# Mutating a minibinder against a Bosea DUF2384 protein

The target is a DUF2384 domain-containing protein from unclassified Bosea.

Target sequence: MAYSRLAGRDVSTWSSEWARQCEVDTLLAMPAGQRLRFLNGSGRPEDGRDGRPLSAIRGQAGADALKADLERMEQILRTRSN

Starting binder sequence: MSRAARRAIAFARSSRAEQRLQRRVAEAFARAARRKLRRAASPEERAAIEREGVRYIRENFPGVFDDDEEVRRLLRRQ

Backbone model:
């Protein structure tokens, strides 16, 4: 069991909720510019597959879901920081 | 072709950023699993936790690690 801020409860470390919490934590630890390029792509054809937006990799629904979780986690962290 | 093989191919064809992200997520998962391993009361419990961890990583992070031995090394790291 480990506490997941996204889930708001303890979850199994073998759960999809925990994997998602880890993913969101990893993305939030990177610089915002790098995170935005990961999510939205570079828009530069010379970057090839590395310039593709997340929606090209995971589909639009998958990309939207991750963006929503990141926004929610940022809000959670903002309300806890002073 | 199996679902795991298809997912491993998709991983190999994804961006370097996606590959780095999935590896780091697996590493974060492994840290939680290592806490369980340190708290195991017996060698049998430790082996069971390790088997669950290897199975989970194989099923949820296909293609990130070359084989089960790489995953075991990750779970045993201090």
């Amino acid at each position: 069991m480990a506490y997941s801020r996204l889930a708001g409860r303890d979850v199994s470390t073998w759960s999809s909720e925990w994997a998602r919490q880890c993913e969101v934590d990893t993305l939030l630890a990177m610089p915002a510019g790098q995170r935005l390029r990961f999510l939205n792509g570079s828009g530069r054809p010379e970057d090839g597959r590395d310039g593709r937006p997340l929606s090209a990799i995971r589909g639009q629904a998958g990309a939207d879901a991750l963006k929503a979780d990141l926004e929610r986690m940022e809000q959670i962290l903002r309300t806890r920081s002073n | 072709m199996s679902r795991a093989a298809r997912r491993a191919i998709a991983f190999a064809r994804s961006s370097r950023a996606e590959q780095r992200l999935q590896r780091r997520v697996a590493e974060a998962f492994a840290r939680a699993a290592r806490r369980k391993l340190r708290r195991a009361a017996s060698p049998e419990e430790r082996a069971a936790i390790e088997r669950e961890g290897v199975r989970y990583i194989r099923e949820n992070f296909p293609g990130v690690f070359d084989d089960d031995e790489e995953v075991r090394r990750l779970l045993r790291r201090q």

Every structure and binding outcome described here is computed, not measured.

## 1. Phe29Ser

Is it true that Phe29Ser would leave binding unaffected?

No, predicted binding rises sharply, and this variant becomes the reference, the design that subsequent mutations build on. In binder helix 2, Phe29 rests against target Thr13 and Trp14. Ser29 instead meets target Cys22 and hydrogen-bonds through its backbone to target Trp18. Binder Tyr56 and Asn60 also reach target Ala19, so the helices may seat better.

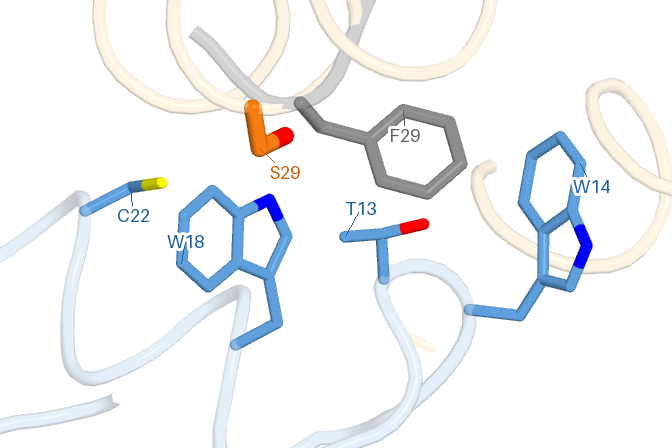
Phe29Ser, with the old side chain gray, the new one orange, and target Thr13, Trp14, Trp18 and Cys22 blue. Only one of the repeated predictions is pictured each time, with dashes for its possible hydrogen bonds; a bond that most other predictions lack is treated as absent in the text.

## 2. Arg13Leu/Arg16Pro

Does Arg13Leu/Arg16Pro make this a weaker binder?

No, predicted binding is about the same, and the reference stays. The binder's backbone hydrogen bond at position 13 moves from target Arg52 to Arg49. Pro16 gives up the salt bridge and hydrogen bond to target Asp50 but lies against it and Arg49, suggesting those bonds are dispensable.

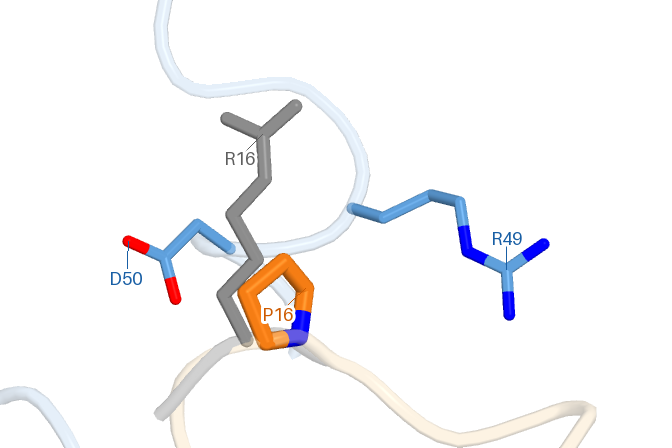
Arg16Pro beside target Arg49 and Asp50.

## 3. Glu52Ser/Tyr56Gln

Glu52Ser/Tyr56Gln: good idea or bad idea for binding?

Bad idea; predicted binding drops steeply, and neither mutation is kept. Both original helix 3 residues lean on target Trp14. Ser52 hardly reaches it, while Gln56 retains it but loses target Ala19. Poorer cover for the tryptophan ring may be responsible.

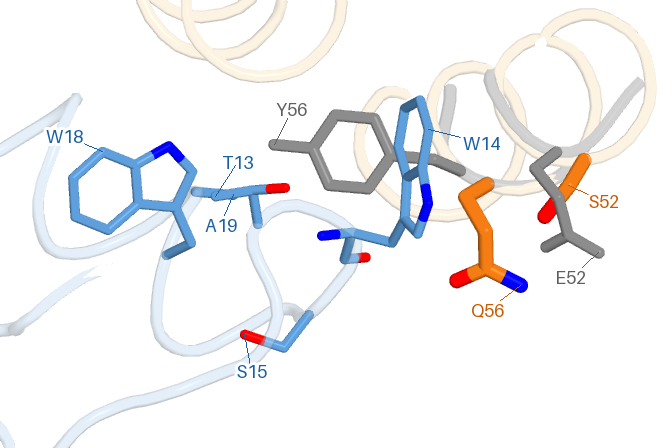
Glu52Ser/Tyr56Gln near target Trp14 and Ala19.

## 4. Gly53Ile

Would Gly53Ile leave binding unaffected?

No, modelled binding falls far below the reference. Binder Gly53 only grazes target Trp14, whereas isoleucine presses against it, and binder Lys36 loses its hydrogen bond to target Thr13. The ring probably needs the room that glycine leaves.

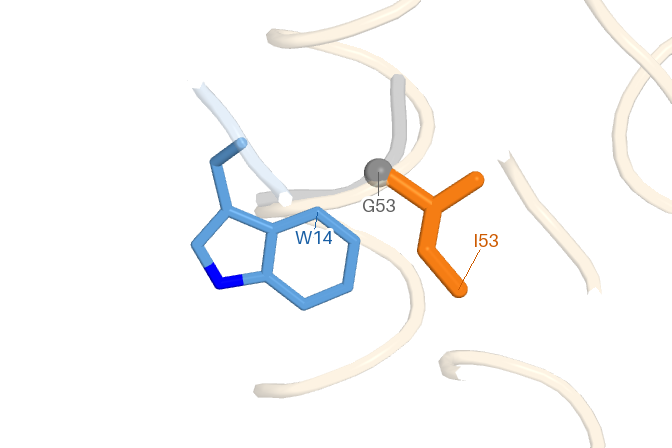
Gly53Ile beside target Trp14.

## 5. Arg16Ala

Does Arg16Ala weaken the binder?

No, computed binding is essentially unchanged, so the reference stands. Alanine keeps the backbone hydrogen bond to target Asp50 while shedding arginine's packing and salt bridge. That charge pair apparently adds little, as is common where water competes for the charges.

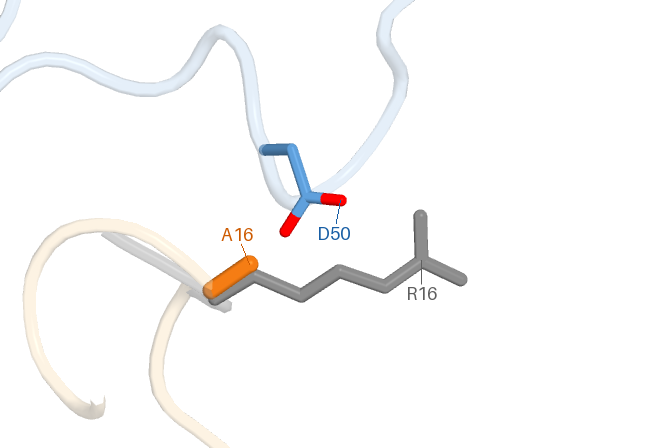
Arg16Ala beside target Asp50.

## 6. Leu21Ser/Lys36Glu

Is Leu21Ser/Lys36Glu a good or bad idea?

A bad one; predicted affinity falls greatly, and the pair is dropped. Binder Leu21 nestles among target Glu23, Thr26, Leu27 and Phe38, a patch that small, polar serine scarcely reaches. Binder Glu36 still hydrogen-bonds to target Thr13, making lost hydrophobic packing the likelier cause, though the charge reversal could contribute.

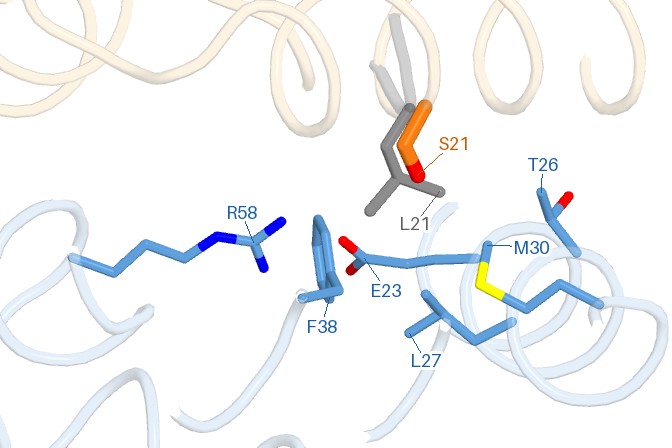
Leu21Ser among target Glu23, Thr26, Leu27 and Phe38.

## 7. Ala17Leu/Phe61Tyr

Is it true that Ala17Leu/Phe61Tyr makes no difference?

No, binding is predicted to be much weaker than the reference's. Binder Leu17 keeps alanine's contact with target Phe38 and adds Gln34, but in a binder loop, Tyr61 largely loses phenylalanine's contact with target Ala19. Either crowding at 17 or loosening at 61 could be responsible.

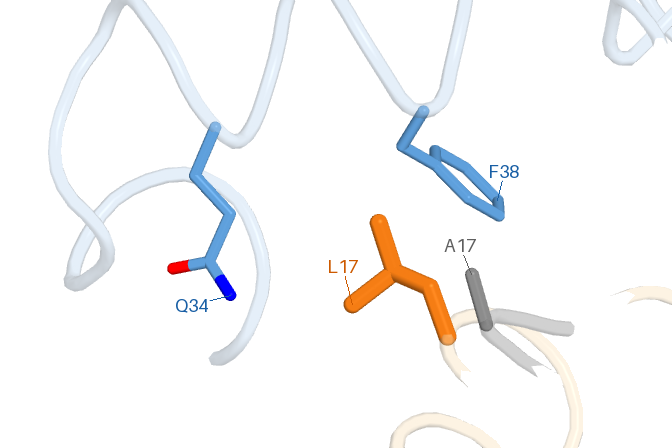
Ala17Leu beside target Gln34 and Phe38.

## 8. Ala12Asp/Ser29Val

Does Ala12Asp/Ser29Val make a weaker binder?

Yes, weaker in the prediction, so the reference remains. Binder position 12 keeps its backbone bond to target Arg49. Val29 still meets target Cys22 but loses the hydrogen bond to Trp18, and binder Tyr56 and Asn60 leave target Ala19. This seems to undo some of the seating gained with serine.

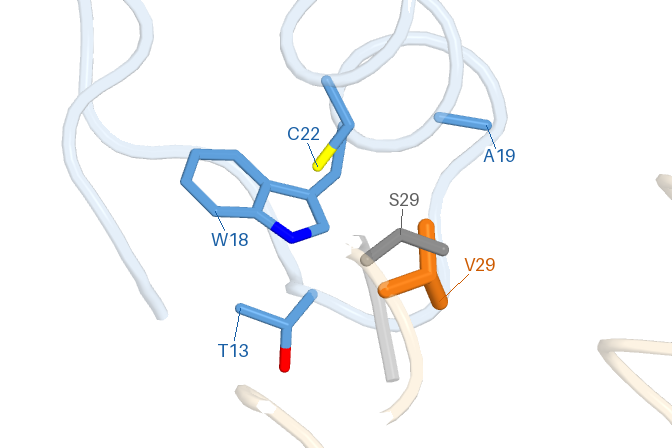
Ser29Val near target Trp18, Ala19 and Cys22.

## 9. Glu18Ala/Ala28Glu

Glu18Ala/Ala28Glu: good or bad for binding?

Bad; computed binding drops far below the reference. Binder Ala18 forfeits glutamate's salt bridge with target Arg58 and its contact with Ile57, while binder Glu28 settles against target Cys22. The missing charge pair is a plausible cause, but neither mutation is tested alone.

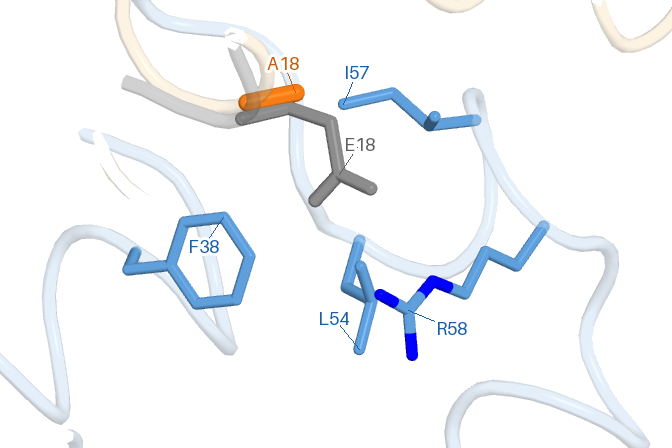
Glu18Ala near target Phe38, Ile57 and Arg58.

## 10. Leu21Tyr/Ile49Met

Would binding be unaffected by Leu21Tyr/Ile49Met?

No, it is predicted to fall sharply, and both are discarded. Tyr21 keeps leucine's contacts, reaches target Met30 and hydrogen-bonds to target Glu23. However, binder Gln22 and Arg13 lose their hydrogen bonds, and Met49 slips away from target Trp14. The large ring may gain its contacts by displacing neighbours.

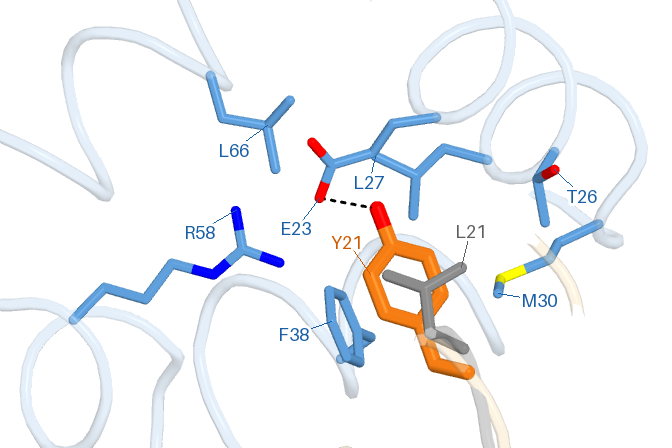
Leu21Tyr among target Glu23, Leu27, Met30 and Phe38.

## 11. Glu18Asp/Tyr56Arg

Does Glu18Asp/Tyr56Arg weaken binding?

Yes, modelled binding is weaker than the reference's. Binder Asp18 preserves the salt bridge to target Arg58 but lies near target Glu23, which may repel it. Binder Arg56 stays on target Trp14 and bonds to its backbone, yet loses tyrosine's contact with target Ala19.

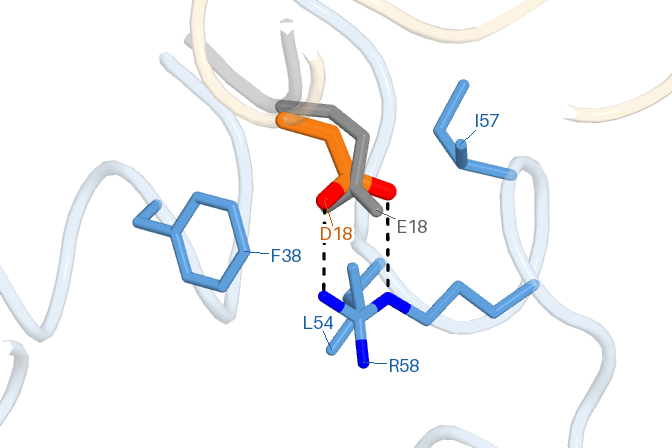
Glu18Asp near target Phe38, Ile57 and Arg58.

## 12. Ala12Leu/Arg13Leu

How about Ala12Leu/Arg13Leu, good idea or bad?

Neither, really. Predicted binding holds steady, and the reference stays. Leu12 loses the backbone bond to target Arg49, while Leu13 retains the one to target Arg52. Binder helix 1 engages mainly through its backbone, which may explain its tolerance.

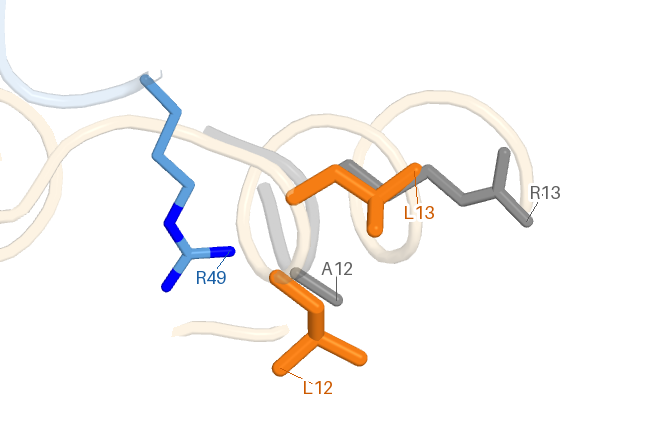
Ala12Leu/Arg13Leu beside target Arg49.

## 13. Gln22His/Ala33Met

Is it true that Gln22His/Ala33Met leaves binding as it is?

No, expected binding drops heavily, and neither is kept. Binder position 22 trades its hydrogen bond with target Glu23 for one with Arg58. Met33 touches target Trp14, as alanine does, but with more bulk. The switched partner or crowding at the ring could explain the loss.

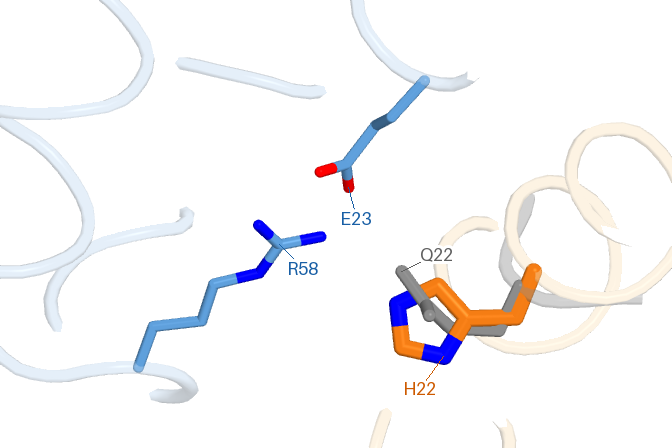
Gln22His near target Glu23 and Arg58.

## 14. Leu21Glu

Does Leu21Glu make this a weaker binder?

Yes, far weaker by prediction, and it is set aside. The variant cannot be placed reliably on the target, so its contacts are unknown. Replacing leucine would put a negative charge beside oily target Leu27 and Phe38 and acidic Glu23, probably a poor match for all three.

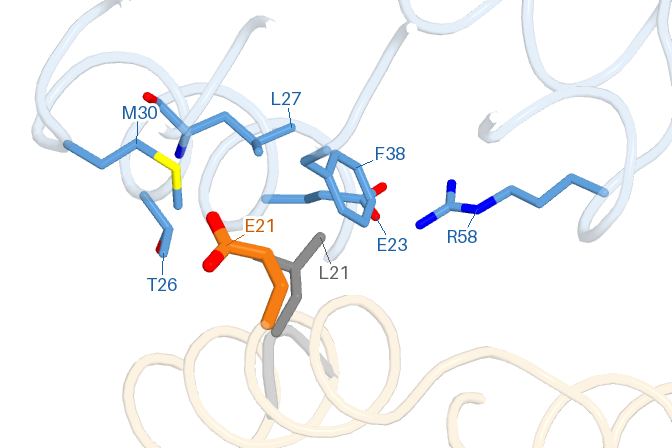
Leu21Glu, overlaid on the reference's pose, with target Glu23, Leu27 and Phe38.

## 15. Asn60Thr

Asn60Thr: good idea or bad idea?

Neither; computed binding holds level, and the reference is retained. Binder Asn60 rests on target Ser16 and Ala19, whereas threonine only brushes Ala19. New hydrogen bonds from binder Glu52 to target Trp14 and from binder Tyr56 to the target's Ser15 backbone may compensate.

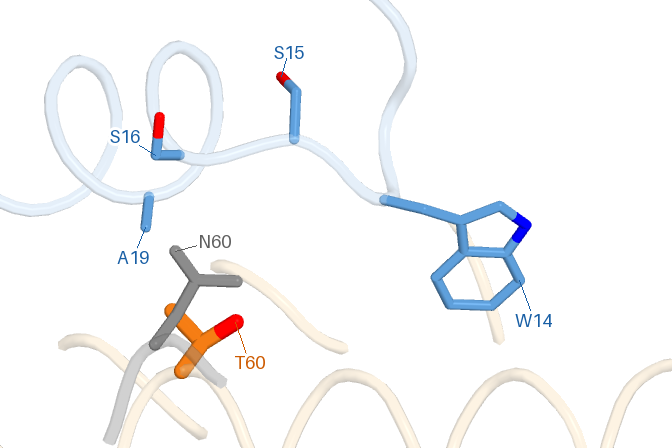
Asn60Thr near target Trp14, Ser15, Ser16 and Ala19.

## 16. Phe61Arg

Would Phe61Arg leave binding unchanged?

No, predicted binding ends up far below the reference. Arginine nearly abandons the contact that binder Phe61 makes with target Ala19, and binder Ser29 loses its hold on target Trp18 and Cys22. The nonpolar ring may help position the surrounding interface.

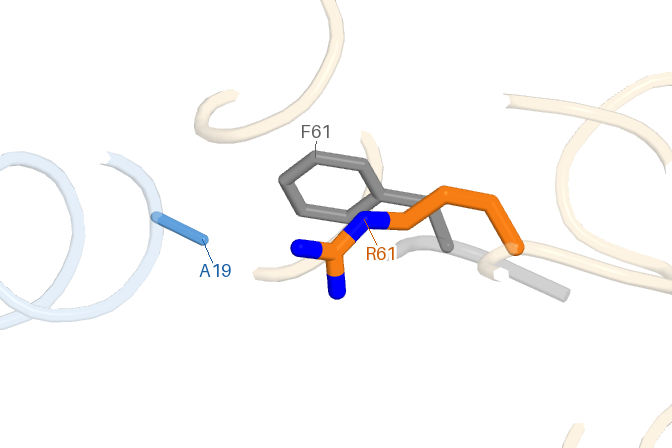
Phe61Arg beside target Ala19.

## 17. Leu21His/Ser29Tyr

Does Leu21His/Ser29Tyr make a weaker binder?

No, a stronger one by prediction, and this variant becomes the reference. His21 loses target Thr26 but stays against Glu23, Leu27 and Phe38, and hydrogen-bonds to Glu23 in place of binder Gln22. Tyr29 gives up serine's Trp18 bond and Cys22 contact to spread across target Thr13, Trp14, Trp18 and Ala19, bonding to the backbones of the first two. Its hydroxyl, which the starting phenylalanine lacks, may anchor the ring, though the gain cannot be assigned to either mutation alone.

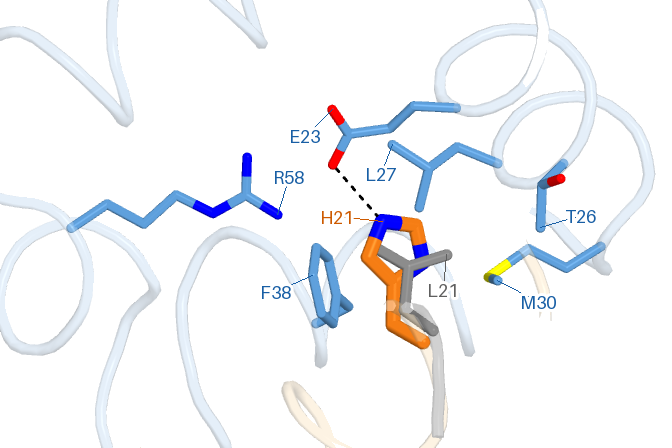
Leu21His among target Glu23, Thr26, Leu27 and Phe38.

## 18. Ile49Val

Is Ile49Val good or bad for binding?

Neither, really; modelled binding holds steady, and the reference keeps isoleucine. Both side chains only skim target Trp14 from helix 3, so trimming a carbon presumably costs little.

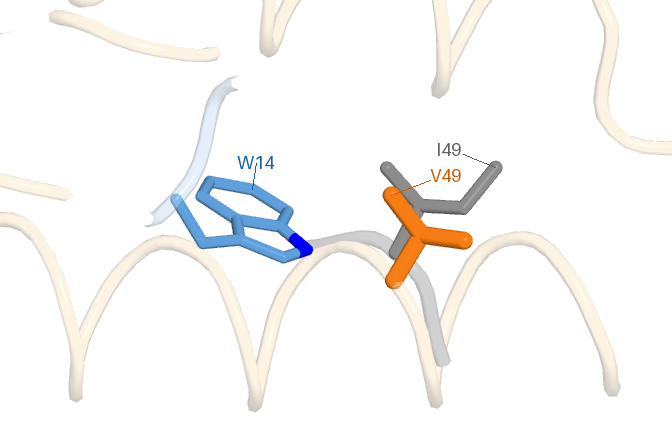
Ile49Val near target Trp14.

## 19. Gly53Lys

Is it true that Gly53Lys would leave binding unaffected?

No, predicted binding plunges, and the mutation is dropped. Unlike glycine, lysine lies against target Trp14 and hydrogen-bonds to target Thr13. But binder Ala33 and Lys36 lose Trp14, and Lys36 loses its own Thr13 bond. As with isoleucine, a side chain here seems to displace helix 2's contacts.

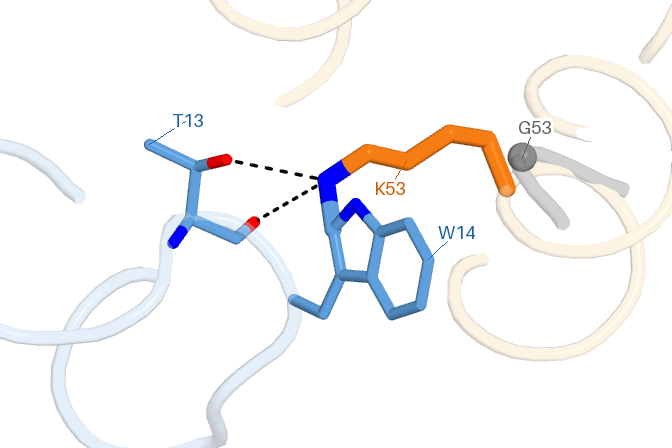
Gly53Lys beside target Thr13 and Trp14.

## What does this target want from a binder?

The best design is variant 17, which differs from the start by Leu21His/Phe29Tyr and is predicted to bind far better.

Final binder sequence: MSRAARRAIAFARSSRAEQRHQRRVAEAYARAARRKLRRAASPEERAAIEREGVRYIRENFPGVFDDDEEVRRLLRRQ

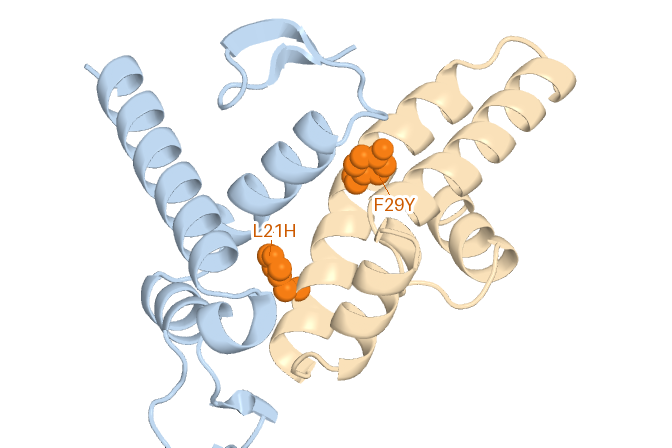
The final complex, with the target pale blue, the binder pale orange and the changed side chains, His21 and Tyr29, as orange spheres.

The predictions favor a close fit around target Trp14, lined by binder Tyr29, Ala33, Lys36, Glu52 and Tyr56, with Gly53 leaving room. At binder position 29, serine far outperforms phenylalanine, and tyrosine paired with His21 does better still. Near target Ala19, they favor keeping the binder's nonpolar Phe61.

Against target Leu27 and Phe38, they favor a medium-sized side chain at binder position 21: leucine, or a histidine that also bonds to target Glu23. Glutamate at binder position 18 appears to suit target Arg58, though that evidence comes from paired mutations. Binder positions 12, 13, 16 and 60 accept at least some substitutions, and 49 accepts valine.

The predictions argue against bulk at binder position 53, negative charge at 21 and arginine at 61, and less certainly against serine or tyrosine at 21. Added contacts are no guarantee of better predicted binding, particularly when they displace existing ones.